# Antibody variants against an Arm DNA-binding domain-containing protein from Gammaproteobacteria

Target sequence: MALSDTKLRGLYGKPYSGPAEITDGDGLSVRITPAGTITFQYRYRWNGKPVRLTVGRYPSTSLKDARVIVGEMRALYMKGVNPKNYFAPSDGELNRPGNP

Starting antibody Fv: VH: EVQLVESGGGLVQPGGSLRLSCAASGFTIYDYAIHWVRQAPGKGLEWVAYIITILDTTYYADSVKGRFTISADTSKNTAYLQMNSLRAEDTAVYYCARPRTKGLRTKRTLAYWGQGTLVTVSS VL: DIQMTQSPSSLSASVGDRVTITCRASQSISNRLAWYQQKPGKAPKLLIYSASTLQSGVPSRFSGSRSGTDFTLTISSLQPEDFATYYCQQNAPSHPSTFGQGTKVEIK

In silico complex, binder last:
């Protein structure tokens, strides 16, 4: 079930009781809090283990930007390169609230 | 120590061609994007192109698309900018630059710059 | 494309002054903004990335901040070596990078 700007705009900043995670495709998903905070993530498996990389927060990171970022991570993954090795948390909003 | 050294600038007539080189040391250009940024005399900075060798992808500004080609030779650790159909407005100092971090188009904060090479397009 | 409107185009200030330079993005770019210093005849030097993070080796008198689409570079106490032109650069992933037009800082 693909995401849309309309759907995210309708969810953002509002009380939320639905699924905590909504998938866009190709490893991109959003995590949504009860307060309506929306965080983009890239999910993949590496050496049999799940990995989750925070991509950005809506609306500061747009859906279009999140798809571009995940598209690059997926391109590395498909070449057998761990996307985590080319992810630098300090180079974007990804390093702020919610990052490890 | 990270270094970038541009070469190949010079005087060329409109409609001519020129190839710039960006010799890199202290890192492999396979892992980091290489950017070209130009600055016309007395003007600001304009991004031109970049290459991400690990992903086999290139990107161009609209002002140069179809005329310029960026490439890389990892065995020489050197990037190139082939400039064809040159125009007077292409006159600039051309810098090559590397991002602070490894090699995605989303990582474009340019921490390392060469000294620049002047390209003059004039009759 | 995202337009970066930088202000002022130039300014003059005395050693020790607090100097503020502003860039406004035409749409949201998150914190994906960098600041550069360029001295005559030299390549640009990265000062600040991610809107507010100081690059290694840059003096602490330089700082950056963000409010929405407005970004500010501040020099808390201007030094003679800070005579230069300053540029912002946006790095939103789905757009080509664009630079502000520059701010020339002249020291009296």
């Amino acid at each position: 079930m693909a995401l849309s700007d309309t759907k995210l705009r309708g969810l953002y900043g509002k009380p939320y009781s639905g699924p905590a995670e909504i998938t866009d495709g190709d490893g991109l998903s959003v995590r949504i809090t009860p307060a309506g905070t929306i965080t983009f993530q890239y999910r993949y498996r590496w050496n049999g283990k799940p990995v989750r990389l925070t991509v950005g927060r809506y609306p500061s990171t747009s859906l279009k930007d999140a798809r571009v970022i995940v598209g690059e991570m997926r391109a590395l993954y498909m070449k057998g390169v761990n996307p985590k090795n080319y992810f630098a948390p300090s180079d974007g909003e990804l390093n702020r609230p919610g990052n490890p | 120590e990270v270094q970038l050294v541009e070469s190949g600038g010079g005087l060329v007539q409109p409609g001519g061609s020129l190839r710039l080189s960006c010799a890199a040391s202290g890192f492999t250009i396979y892992d980091y994007a290489i950017h070209w940024v130009r600055q016309a005399p007395g003007k600001g900075l304009e991004w031109v192109a970049y290459i991400i060798t690990i992903l086999d992808t290139t990107y161009y500004a609209d002002s140069v698309k179809g005329r310029f080609t960026i490439s890389a030779d990892t065995s020489k650790n050197t990037a190139y900018l082939q400039m064809n159909s040159l125009r007077a407005e292409d006159t600039a100092v051309y810098y090559c630059a590397r991002p602070r971090t490894k090699g995605l188009r989303t990582k474009r904060t340019l921490a390392y710059w060469g000294q620049g090479t002047l390209v003059t397009v004039s009759s | 494309d995202i337009q970066m409107t930088q202000s002022p185009s130039s300014l003059s200030a005395s050693v020790g002054d607090r100097v503020t330079i502003t860039c406004r993005a035409s749409q949201s770019i998150s914190n994906r903004l960098a600041w550069y210093q360029q001295k005559p005849g030299k390549a640009p030097k990265l000062l600040i990335y991610s809107a507010s993070t100081l690059q290694s080796g840059v003096p602490s008198r330089f700082s950056g901040s963000r409010s929405g689409t407005d970004f500010t570079l501040t020099i808390s106490s201007l030094q003679p070596e800070d005579f230069a032109t300053y540029y912002c650069q946006q790095n939103a992933p789905s757009h080509p990078s664009t630079f502000g037009q520059g701010t020339k800082v002249e020291i009296k």

Every structure and binding effect described here is a computational prediction rather than a measurement.

## CDR-H1 and CDR-L1

The first variant combines VH p.Asp31His with VL p.Ser30Arg and is predicted to leave binding about unchanged. (Numbering is sequential along each chain, and residues without a VH or VL label belong to the target.) VH His31 hydrogen-bonds to Tyr86, as the aspartate does. VL Arg30 trades the serine's hydrogen bond to Glu93 for one to the Pro59 backbone and rests against Ser60, while VL Pro93 loses Ile69. These exchanges may simply balance, and the starting sequence remains the best design so far.

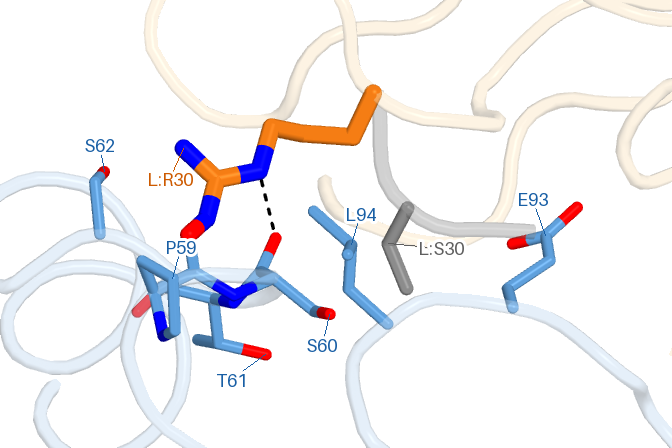
VL p.Ser30Arg near Pro59, Ser60 and Glu93, with the old side chain gray, the new one orange and target residues blue. Dashes in these pictures mark polar contacts in a single prediction; some don't hold up in repeat predictions, and the text doesn't count them.

## The CDR3 loops

VH p.Leu104Arg together with VL p.Pro93Arg is expected to reduce affinity, and neither is kept. The antibody adopts a different pose. VH Arg104 forms a salt bridge with Glu72, bonds backbone to backbone with Tyr86 and meets Phi87's ring, but lacks the leucine's contact with Leu76. VL Arg93 gives up the proline's seat on Asp65, Val68 and Ile69 and lies near the like-charged Arg96. Lost nonpolar contact and repulsion plausibly outweigh the new bonds.

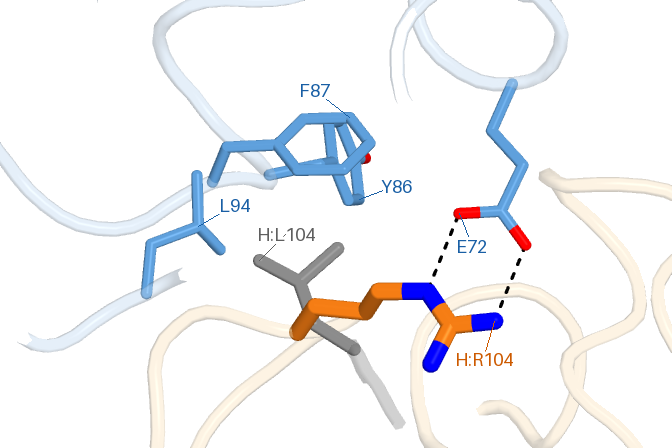
VH p.Leu104Arg with Glu72, Tyr86 and Phe87, the old binder laid onto the new pose.

Pairing VH p.Gly103Asp with VH p.Thr106Arg is predicted to strengthen binding, giving a new best design so far. Where the glycine only grazes Tyr86, VH Asp103 lies against Phe87. VH Arg106 abandons the threonine's contacts with Ile69 and Glu72 and just brushes Glu93.

The pose shifts as well. VH Leu104 gains a backbone-to-backbone hydrogen bond with Tyr86, and VH Arg105 loses its backbone bond to Glu72 but reaches Val55 and the Thr54 backbone. The benefit may come from this reseating of CDR-H3, and cannot be assigned to either substitution alone.

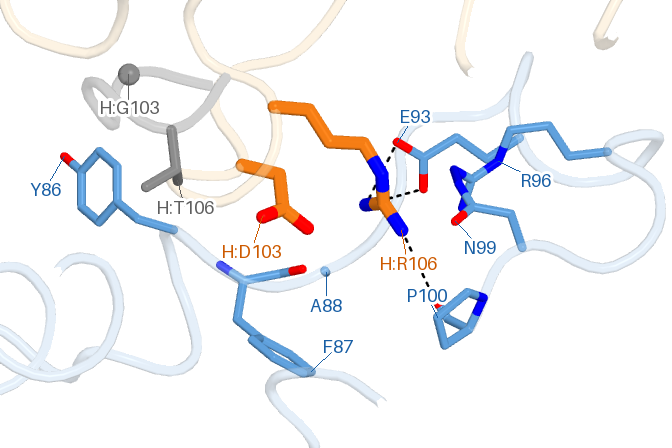
VH p.Gly103Asp and VH p.Thr106Arg with Tyr86, Phe87, Ala88 and Glu93, the old binder laid onto the new pose.

## CDR-H2 at Leu76 and Tyr86

With VH p.Ile54Val, the antibody is predicted to bind more tightly, and the valine joins the best design so far. It keeps the isoleucine's contacts with Leu76 and Tyr86 and also touches Val81. Elsewhere, VH Arg100 gains a hydrogen bond to the Asp91 backbone and VL Arg32 loses one to Thr61. Valine is equally β-branched but one carbon smaller, so it may fit this hydrophobic patch more comfortably.

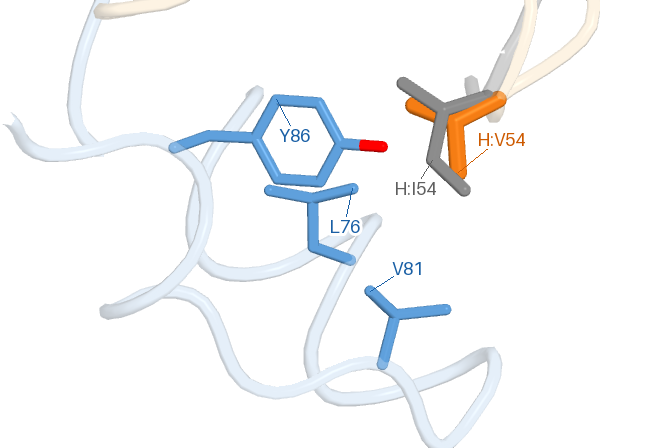
VH p.Ile54Val beside Leu76, Val81 and Tyr86.

## CDR-L1 near Thr61 and Asp65

VL p.Arg32Tyr is predicted to be harmless, though no improvement, so the arginine stays. The arginine leans on Leu94, whereas the tyrosine only skims Thr61, Asp65 and Ile69. VH Arg100 loses its bond to the Asp91 backbone, and VH Arg106 leaves Gly92. In this design, these contacts appear to count for little.

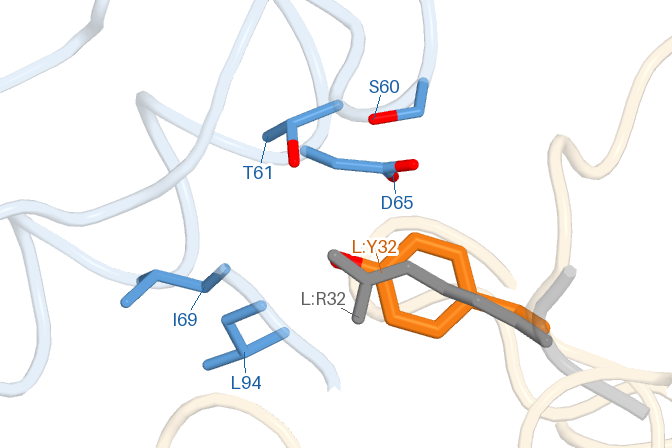
VL p.Arg32Tyr among Thr61, Asp65, Ile69 and Leu94.

## Around Glu72 and Phe87

The combination of VH p.Tyr59Lys and VH p.Asp103Ile is expected to hurt and is set aside. VH Tyr59 hydrogen-bonds to Glu72, but the lysine finds no lasting partner despite its complementary charge. VH Ile103 lies along Tyr86, Phe87 and Ala88, yet its side chain cannot make the hydrogen bond that the aspartate now forms with the Ala88 backbone. VH Leu104 also trades Glu72 and Met73 for Phe87. Either lost hydrogen bond could be responsible, and a new salt bridge from VL Arg32 to Asp65 seems insufficient to compensate.

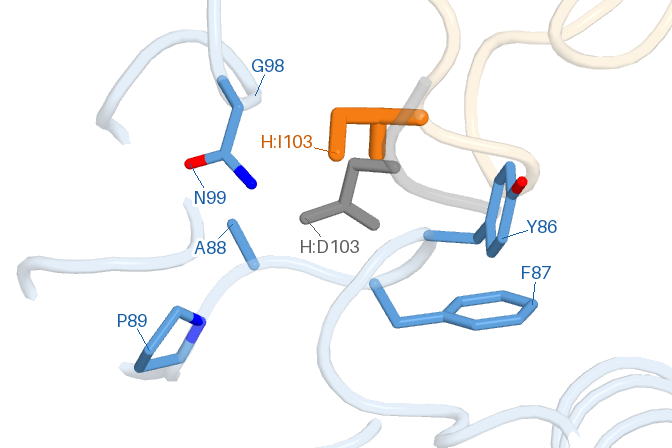
VH p.Asp103Ile next to Tyr86, Phe87 and Ala88.

## CDR-L3 beside Asp65

VL p.Ala92Thr with VL p.His95Tyr is expected to enhance affinity, and both enter the best design so far. Their own contacts do not explain this: VL position 92 only grazes Asp65 before and after, and VL position 95 has no steady partner in either form.

The effect may be indirect. VL Arg32 gains hydrogen bonds to Thr61 and the Ser60 backbone, plus a salt bridge with Asp65. These may outweigh the links lost from VL Ser30 to the Ser60 backbone, VH Arg100 to the Asp91 backbone and VH Arg106 to Gly92.

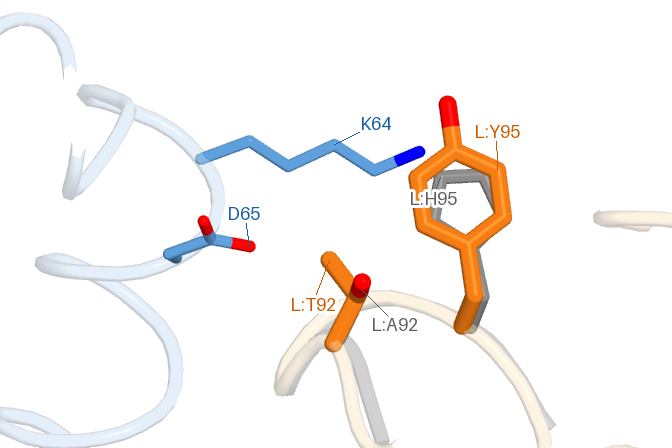
VL p.Ala92Thr and VL p.His95Tyr, drawn with Lys64 and Asp65.

## The loops at Ala88 and Ser60

Introducing VH p.Asp103Asn and VL p.Ser30Val is predicted to weaken binding, so both are dropped. VL Val30 touches Ser60 just as the serine does. VH Asn103 keeps the hydrogen bond to the Ala88 backbone but loses Phe87. VH Leu104 again moves from Glu72 and Met73 to Phe87, and VH Ile52 leaves Glu72, although VH Asp31 gains a hold on Tyr86. The aspartate may help position CDR-H3 in a way its neutral counterpart cannot, but the VL substitution could also contribute.

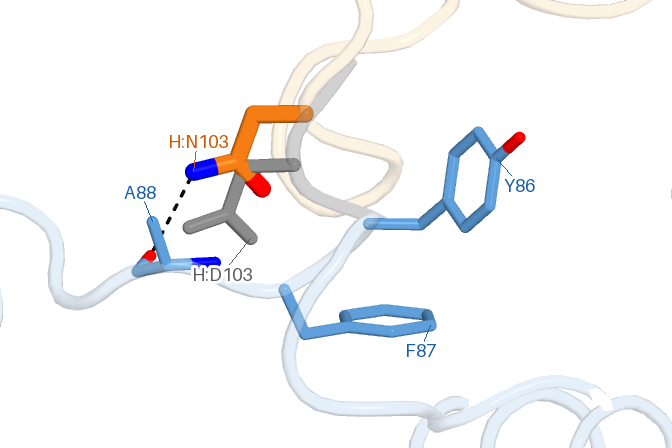
VH p.Asp103Asn with Tyr86, Phe87 and Ala88.

## CDR-H2 on the Glu72–Leu76 helix

VH p.Leu55Ile is expected neither to help nor to hurt, and the leucine is retained. Both isomers sit against Glu72, Ala75 and Leu76, suggesting that this helix face accepts either branching pattern at the same size.

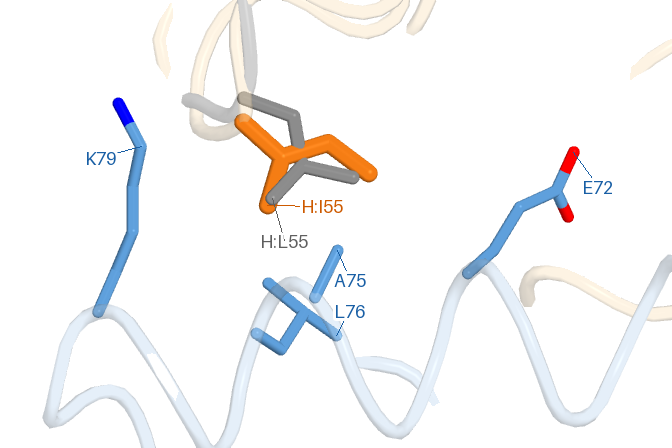
VH p.Leu55Ile facing Glu72, Ala75, Leu76 and Lys79.

A variant carrying VH p.Asp31Val and VH p.Leu55Gln is predicted to bind much more weakly and goes no further. VH Val31 rests on Tyr86, which the aspartate scarcely reaches. VH Gln55 keeps Leu76 and hydrogen-bonds to the Glu72 backbone, but loses Ala75. VH Ile52 comes off Glu72, while VH Asp56 gains a salt bridge with Lys79. Placing a polar amide on a largely nonpolar surface is a likely cost, though the valine's share is unknown.

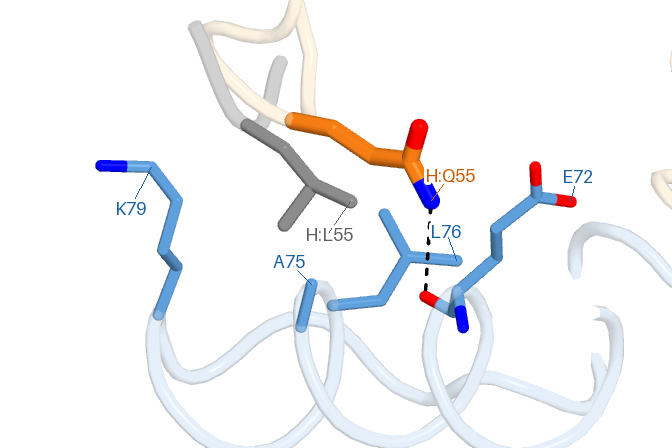
VH p.Leu55Gln beside Glu72, Ala75 and Leu76.

## The tip of CDR-H3

Predicted binding holds about steady with VH p.Leu104Ile and VH p.Arg105Lys, which are not adopted. VH Ile104 keeps Glu72, Met73 and the backbone bond with Tyr86, while losing the leucine's other contact with that tyrosine. VH Lys105 lies across Val55, Ile69 and Phe87 like the arginine, but hydrogen-bonds to the backbone of Ala88 instead of Thr54. Preserving a branched hydrophobe and a long, positive side chain seems sufficient here.

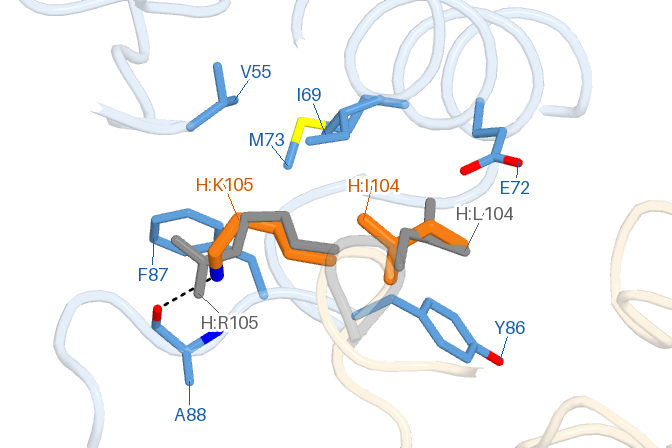
VH p.Leu104Ile and VH p.Arg105Lys with Val55, Ile69, Glu72, Met73, Tyr86 and Phe87.

## Side chains of CDR-H2

VH p.Val54Asp is predicted to be very harmful, so the valine remains. The valine sits against Leu76 and Tyr86, but the variant cannot be placed on the target reliably, leaving its contacts unknown. A carboxylate on this patch would probably have to shed water without finding a positive partner.

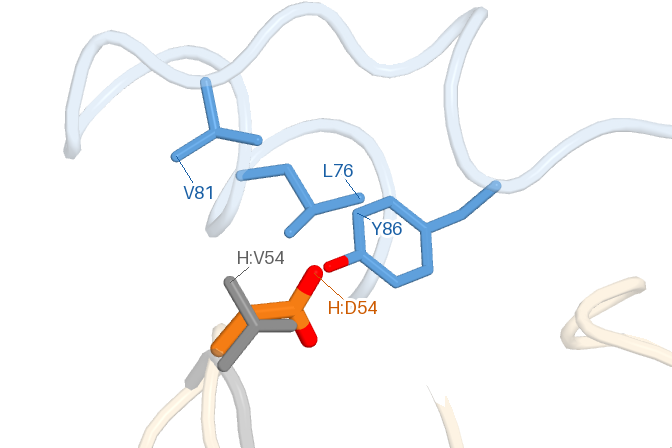
VH p.Val54Asp with Leu76, Val81 and Tyr86, the variant laid onto the earlier design's pose.

For VH p.Leu55Tyr, affinity is expected to fall, and the best design so far stands. The tyrosine meets Glu72, Ala75 and Leu76, as the leucine does. However, VH Ile52 loses Glu72 and VH Arg100 loses its salt bridge with Asp91, while VH Asp31 gains a hydrogen bond to Tyr86. The bulky ring may displace neighboring parts of the interface.

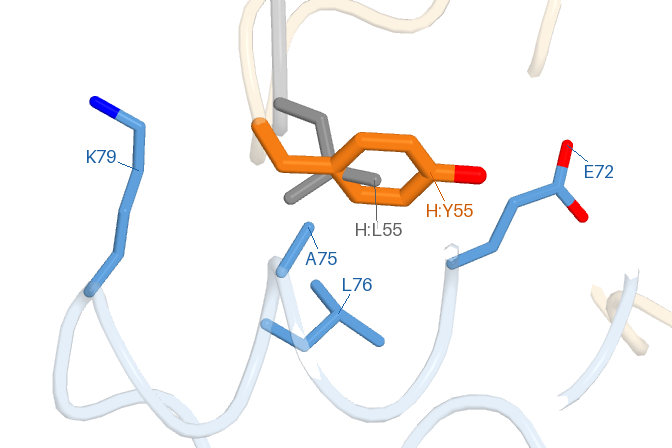
VH p.Leu55Tyr against Glu72, Ala75 and Leu76.

VH p.Tyr50Phe makes no appreciable difference to predicted binding and is not carried forward. The tyrosine is only marginally in touch with Glu72, and the phenylalanine has no steady target contact. VH Lys102 also slips off Tyr86. The hydroxyl appears dispensable.

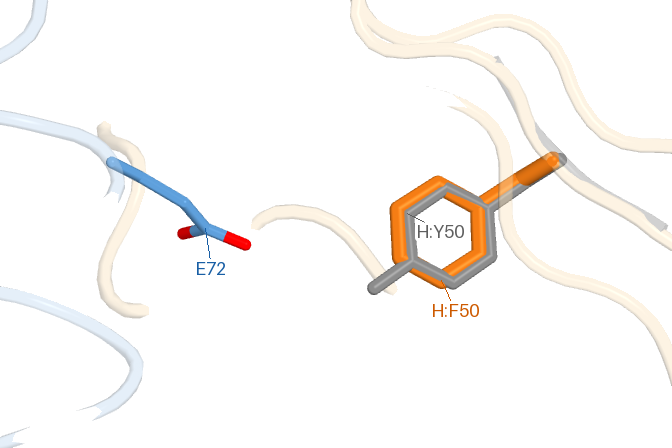
VH p.Tyr50Phe, shown with Glu72.

## CDR-H3 and CDR-L3

Together, VH p.Asp103Leu and VL p.Pro93Ile are predicted to weaken binding greatly, and neither is retained. VH Leu103 touches Tyr86 and Ala88, but loses Phe87 and the hydrogen bond to the Ala88 backbone. VL Ile93 adds Val68 to the proline's contacts with Asp65 and Ile69.

The pose shifts, separating VH Ile52 and VH Tyr59 from Glu72 and breaking the salt bridge between VH Arg100 and Asp91. Gains at Tyr86 by VH Asp31 and at Lys79 by VH Asp56 apparently fall short. Losing the aspartate's bond, the proline's rigidity or both could explain the result.

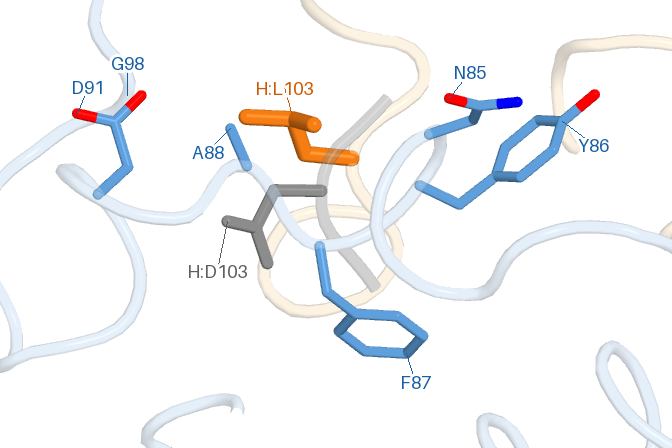
VH p.Asp103Leu near Tyr86, Phe87 and Ala88.

## The resulting antibody

The best design overall carries VH p.Ile54Val, p.Gly103Asp and p.Thr106Arg, along with VL p.Ala92Thr and p.His95Tyr. It is predicted to bind far more tightly than the starting antibody, through a confidently modelled interface.

Final sequence: VH: EVQLVESGGGLVQPGGSLRLSCAASGFTIYDYAIHWVRQAPGKGLEWVAYIITVLDTTYYADSVKGRFTISADTSKNTAYLQMNSLRAEDTAVYYCARPRTKDLRRKRTLAYWGQGTLVTVSS VL: DIQMTQSPSSLSASVGDRVTITCRASQSISNRLAWYQQKPGKAPKLLIYSASTLQSGVPSRFSGSRSGTDFTLTISSLQPEDFATYYCQQNTPSYPSTFGQGTKVEIK

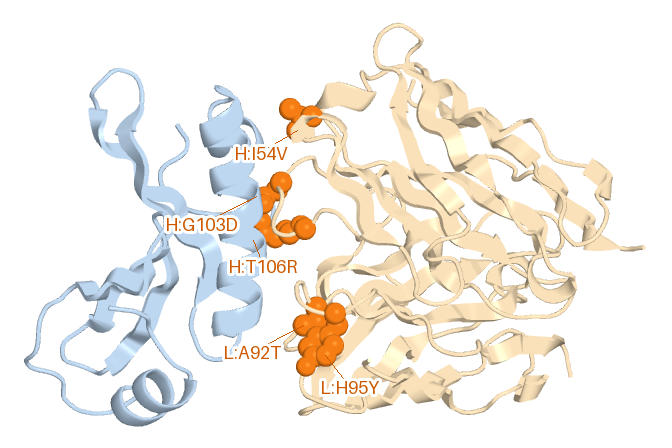
The final complex, with the target pale blue, the binder pale orange and side chains that differ from the start as orange spheres.

## What this target wants from a binder

On the surface formed by Ala75, Leu76 and Tyr86, the predictions favor compact aliphatic side chains: valine at VH 54, and leucine or isoleucine at VH 55. They argue against aspartate at VH 54, tyrosine at VH 55 and, less certainly, glutamine at VH 55.

In CDR-H3, they favor a branched hydrophobe at VH 104 against Glu72 and Met73, and arginine or lysine at VH 105 across Val55, Ile69 and Phe87. Aspartate is preferred at VH 103, where it meets Phe87 and the Ala88 backbone. Every replacement of that aspartate is predicted to be harmful, though each comes with a second substitution.

The favored model also pairs Glu72 with VH Tyr59 and VH Lys107, Asp91 with VH Arg100, and Asp65 with VL Arg32 and VL Ser94. Proline looks safest at VL 93, although its replacements are likewise never tried alone. Overall, the predictions favor a close nonpolar fit supported by well-placed polar bonds, and disfavor gaining a local contact at the cost of those around Glu72.